# A nanobody against a bacterial DUF5666 domain

The surface this nanobody covers is a set of strands and adjoining loops on a bacterial DUF5666 domain-containing protein, where valines sit among acidic and basic side chains. All structures and outcomes here come from a computational model, and real binding may differ.

Target sequence: MTKAACAAILLGLSAPAYVHHSGAGFDRSKTIELVGTVREFNWTNPHASFKVDVVDADGKVDTWAIEMNSPNNLVRQGWKRTTIKPGDKVKVVVNPLRDGRPGGWYVSITLPDGTSLTGEPPR

Starting nanobody: QVQLQESGGGLVEAGGSLRLSCLGSGLISSFDVVGWFRQAPGKEREFVASIIILFGDTNYADSVKGRFTISRDNAKNTVYLQMSSLKPEDTAVYYCAGASVGRPKVWGQGTQVTVSS

Numbering runs sequentially along each chain, without an antibody scheme. At the start, the binder's CDR2 lies against target V35, K89 and K91, while CDR1, CDR3 and framework residues F37 and F47 cover target V55 and the loop bearing A57 and D58. Each step edits the parent, the best design so far.

## 1. S to D at position 100

Binder S100, in CDR3, has no steady contact with the target. With D here, the design ranks lower. The model finds no reliable pose, and no lost contact explains why.

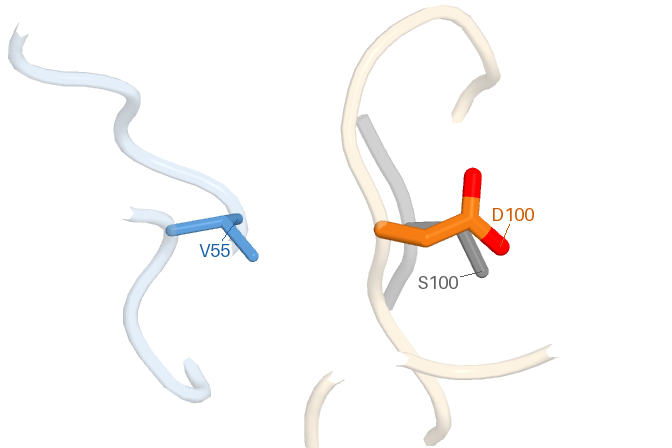
S to D at position 100 near target V55, with the old side chain gray, the new one orange and target residues blue. Here and below, any dashes link polar atoms that lie close in one sampled model; the text follows the consensus of the predictions, so the two can differ.

## 2. D to H at position 32

Binder D32, in CDR1, rests on target V55 and forms a salt bridge with target K89. Predicted affinity decreases sharply with H, and the pose becomes uncertain. The ring removes the negative charge and may also be too bulky.

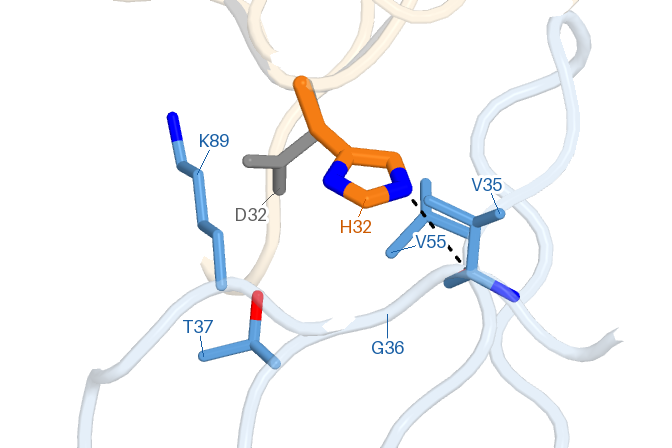
D to H at position 32, with target V35, T37, V55 and K89.

## 3. D to Q at position 32

Q replaces the same binder aspartate, beside target V55 and K89. The predicted effect is strongly negative. Again no dependable pose emerges; Q is neutral and longer than D, so it may fit this spot poorly.

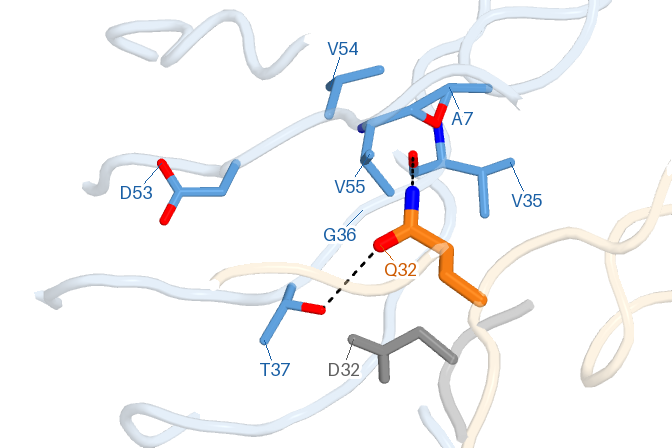
D to Q at position 32, with target V35, T37, D53 and V55.

## 4. K to L at position 105

Binder K105, in CDR3, hydrogen-bonds to the backbone of target A57 and both contacts and forms a salt bridge with target D58. Computed binding goes up with L, and this design becomes the parent. L105 keeps only the packing against D58. An exposed salt bridge often gains little over contact with water, so a compact nonpolar side chain may serve this loop better.

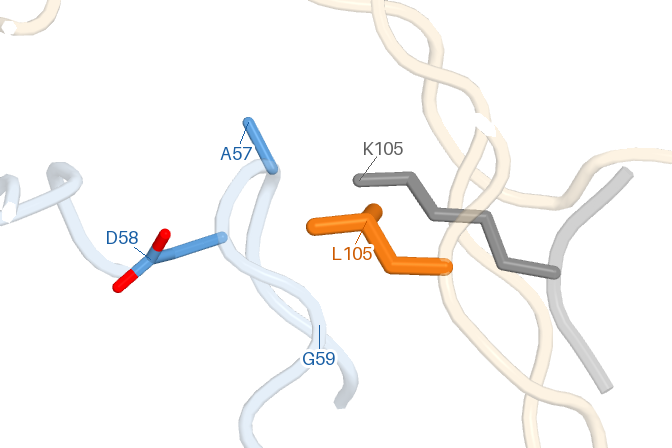
K to L at position 105, with target A57, D58 and G59.

## 5. D to T at position 32

The binder's D32, which touches target V55 and pairs with K89, becomes a small neutral residue. The variant ranks lower. It adopts a different pose, with T32 against target W105, so the result says little about how T fits the original site.

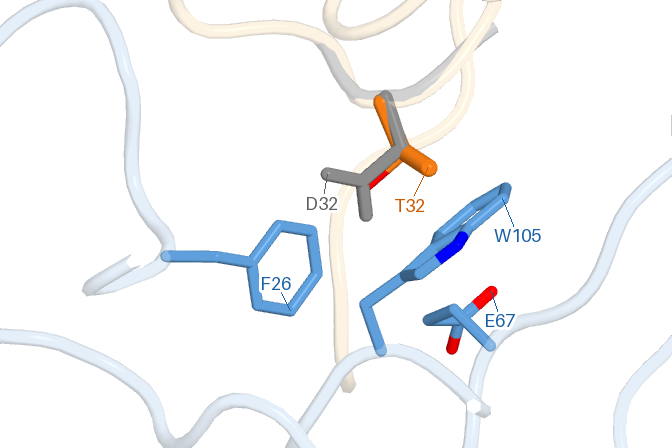
D to T at position 32, with the old binder laid onto the new pose near target F26, E67 and W105.

## 6. V to A at position 101

Binder V101, in CDR3, lies against target D53 and V55. Trimming it to A is predicted to be very harmful. The model cannot place the binder with confidence, perhaps because a lone methyl group covers too little of target V55.

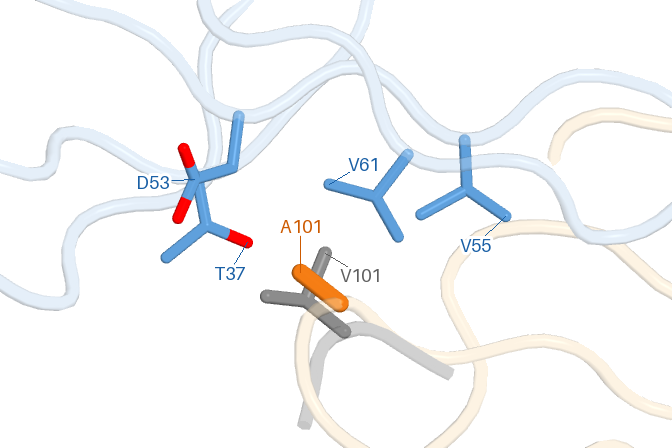
V to A at position 101, with target T37, D53, V55 and V61.

## 7. G to N at position 35

Binder G35, in CDR1, only grazes target A57. With N, computed binding goes down steeply. N35 contacts A57 and hydrogen-bonds to its backbone, but the pose shifts: binder V33 loses target V55 and A57, and binder F37 loses target D58. The side chain probably fills space the target loop needs.

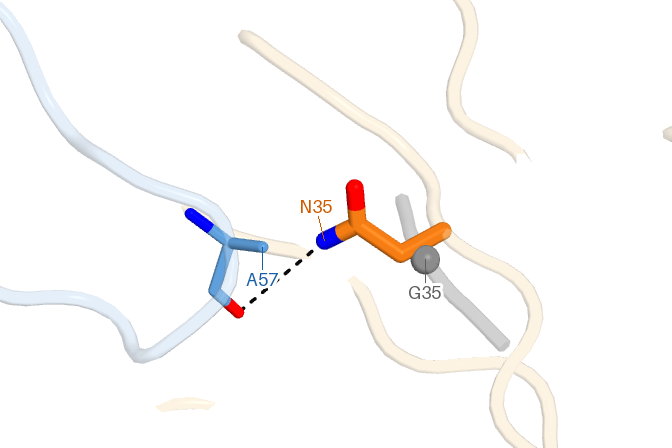
G to N at position 35, with target A57.

## 8. G to R at position 35 and V to M at position 101

Binder G35 skims target A57, and binder V101 meets target D53 and V55. The pair ranks far lower. No reliable pose remains. Both replacements are longer and could crowd the interface, but their effects cannot be separated.

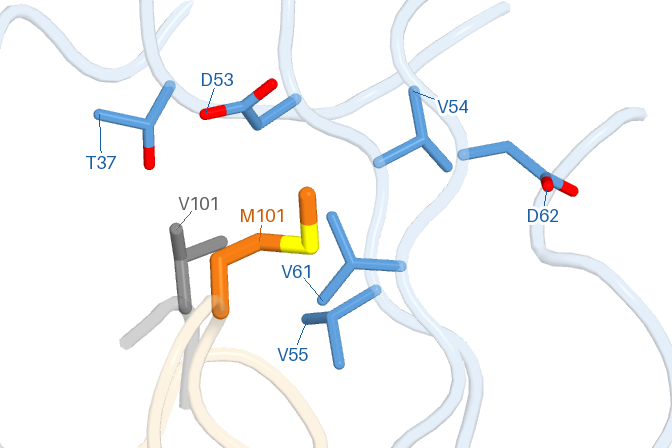
V to M at position 101, with the variant laid onto the earlier pose near target T37, D53, V55 and V61.

## 9. I to T at position 52

Binder I52, in CDR2, sits on target V35. Predicted affinity increases with T, and the edit is carried forward. T52 keeps that contact, while binder F55 now also reaches target T110. The smaller branched side chain may let CDR2 settle more closely.

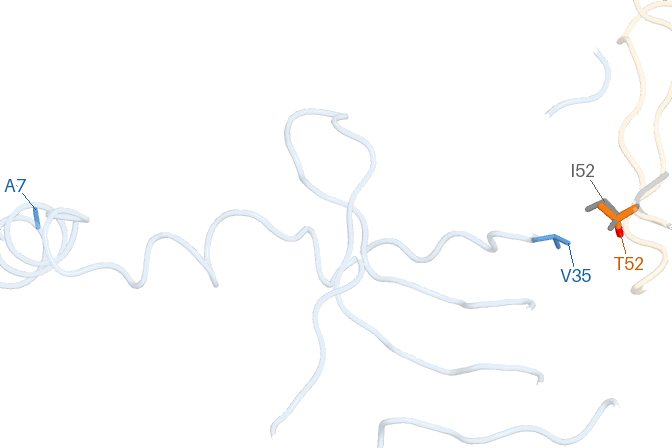
I to T at position 52, with target A7 and V35.

## 10. D to T at position 32

This edit returns in the parent carrying T52, where binder D32 still meets target V55 and K89. It is predicted to be harmless, with no gain, so the parent stays. T32 keeps the V55 contact, the backbone of binder S29 hydrogen-bonds to target K89, and binder V33 reaches target D56. These contacts may offset the lost salt bridge.

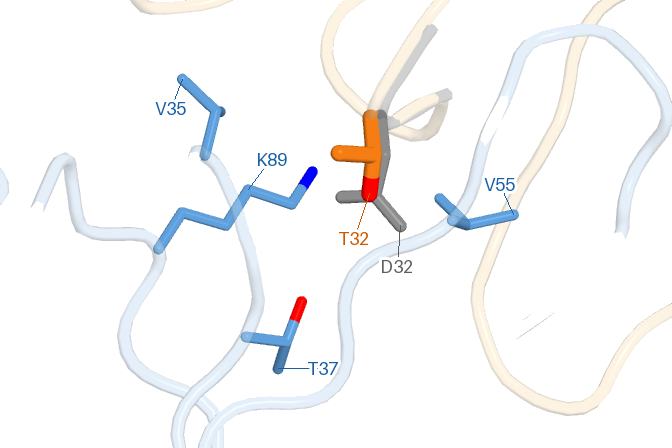
D to T at position 32, with target V35, T37, V55 and K89.

## 11. A to S at position 99 and L to Y at position 105

In CDR3, binder A99 lightly brushes target V55, D56, A57 and G59, and binder L105 leans on target D58. Together the edits have a strongly negative predicted effect. The pose is unresolved. Either a hydroxyl close to the loop or a large ring could be responsible.

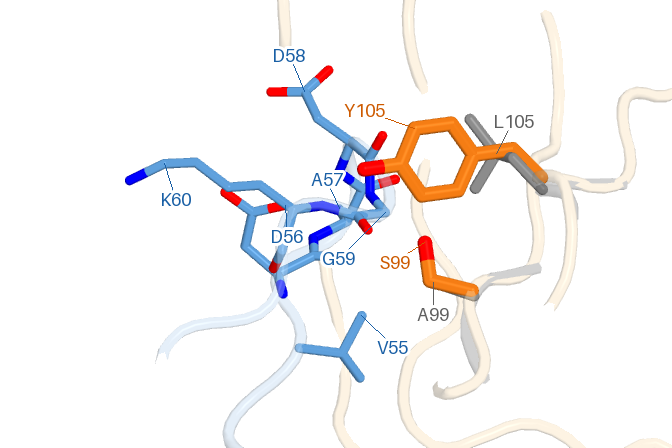
A to S at position 99 and L to Y at position 105, with the variant laid onto the earlier pose near target V55 through K60.

## 12. S to L at position 100 and L to K at position 105

Binder S100 now makes faint contact with target V55, while binder L105 rests on target D58. Predicted affinity decreases greatly. L100 hardly reaches target K89, and K105 contacts D58, adding a salt bridge and a backbone hydrogen bond. Undoing step 4 probably contributes, though neither edit is tested alone in this parent.

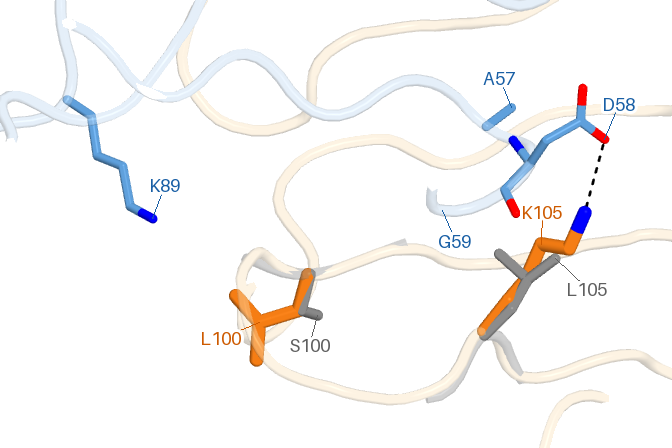
S to L at position 100 and L to K at position 105, with the old binder laid onto the new pose near target A57, D58, G59 and K89.

## 13. S to D at position 100

The first edit is repeated in the current parent, where binder S100 just grazes target V55. Computed binding goes down. D100 forms a salt bridge with target K89, and binder V33 trades target A57 for D56. The new charge pair may not repay that rearrangement.

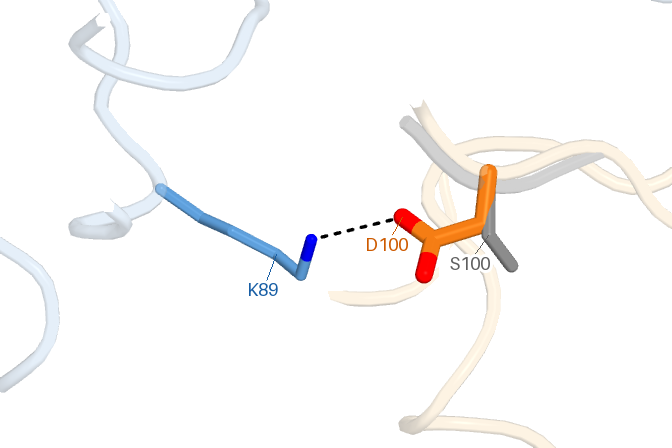
S to D at position 100, with the old binder laid onto the new pose near target K89.

## 14. L to V at position 54 and D to S at position 57

In CDR2, binder L54 touches target K89. Binder D57 contacts target V35 and pairs with K91, but lies near the like charge of target E33. The combination ranks higher and becomes the parent. V54 rests on target P112, S57 hydrogen-bonds to E33, and binder F55 gains target L111 and P112. Closer packing or relief of repulsion could explain the gain.

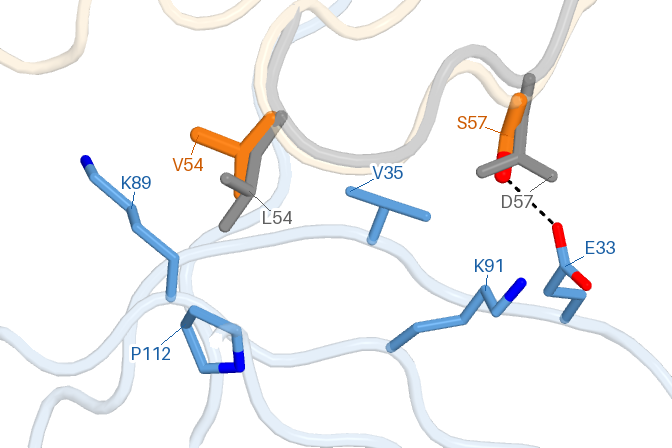
L to V at position 54 and D to S at position 57, with target E33, V35, K89, K91 and P112.

## 15. D to N at position 32

Binder D32 still contacts target V55 and pairs with K89. With N, predicted affinity is about unchanged, and D is retained. N32 keeps the V55 contact and hydrogen-bonds to target T37. In this parent, a compact shape seems to matter more than the charge.

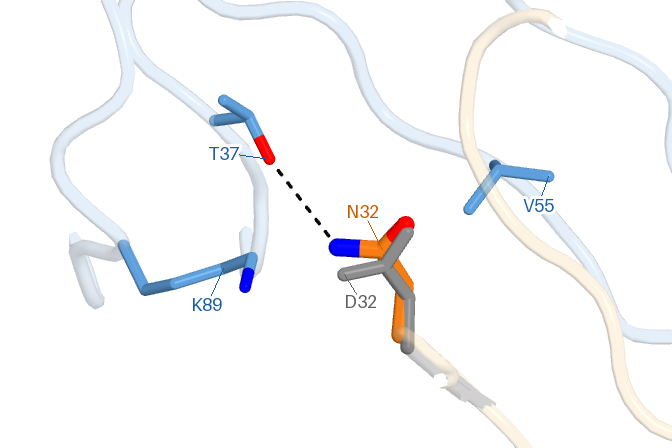
D to N at position 32, with target T37, V55 and K89.

## 16. S to D at position 57

Binder S57, hydrogen-bonded to target E33, reverts to D. The predicted effect is neutral, so S stays. D57 regains target V35 and the K91 salt bridge, along with the unfavorable closeness to E33. Since D does about as well as S, V54 probably supplies most of the gain in step 14.

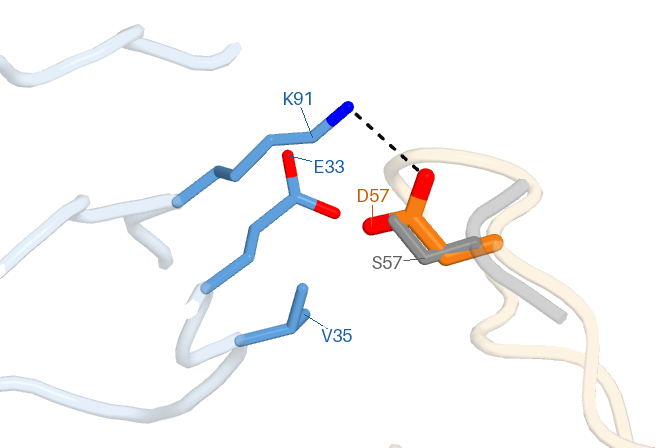
S to D at position 57, with target E33, V35 and K91.

## What this target wants from a binder

The best design comes from step 14 and carries T52, V54, S57 and L105. It ranks far higher than the start, with a confidently modelled interface.

Final nanobody: QVQLQESGGGLVEAGGSLRLSCLGSGLISSFDVVGWFRQAPGKEREFVASITIVFGSTNYADSVKGRFTISRDNAKNTVYLQMSSLKPEDTAVYYCAGASVGRPLVWGQGTQVTVSS

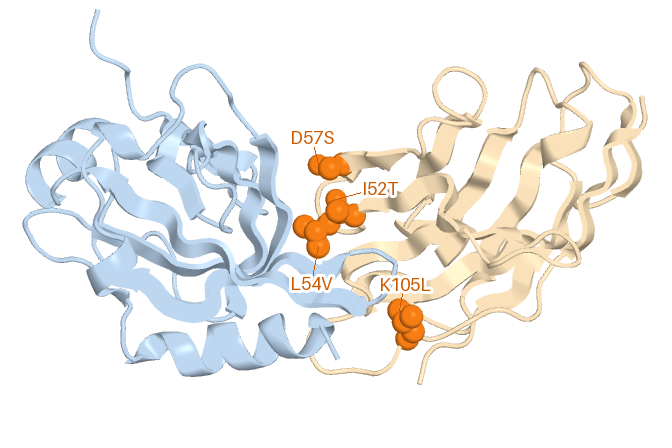
The final complex, with the target pale blue, the binder pale orange and side chains that differ from the start as orange spheres.

The predictions favor small branched residues at binder positions 52 and 54, over target V35 and P112. These flank binder F55, which spreads across target K89 to K91 and T110 to P112; it is never edited, so its importance is inferred from contacts. Binder position 57 accepts S or D.

Around target V55 and the adjoining loop, the predictions favor binder V101, L105 and a bare G35, alongside the untested V33, F37 and F47. Binder position 32 suits compact D, with N or T tolerated in later parents.

The model argues against H or Q at binder position 32, added bulk at 35, shrinking V101 and aspartate at 100. Here an extra salt bridge or hydrogen bond is a poor guide to predicted affinity, especially when it comes at the cost of existing packing.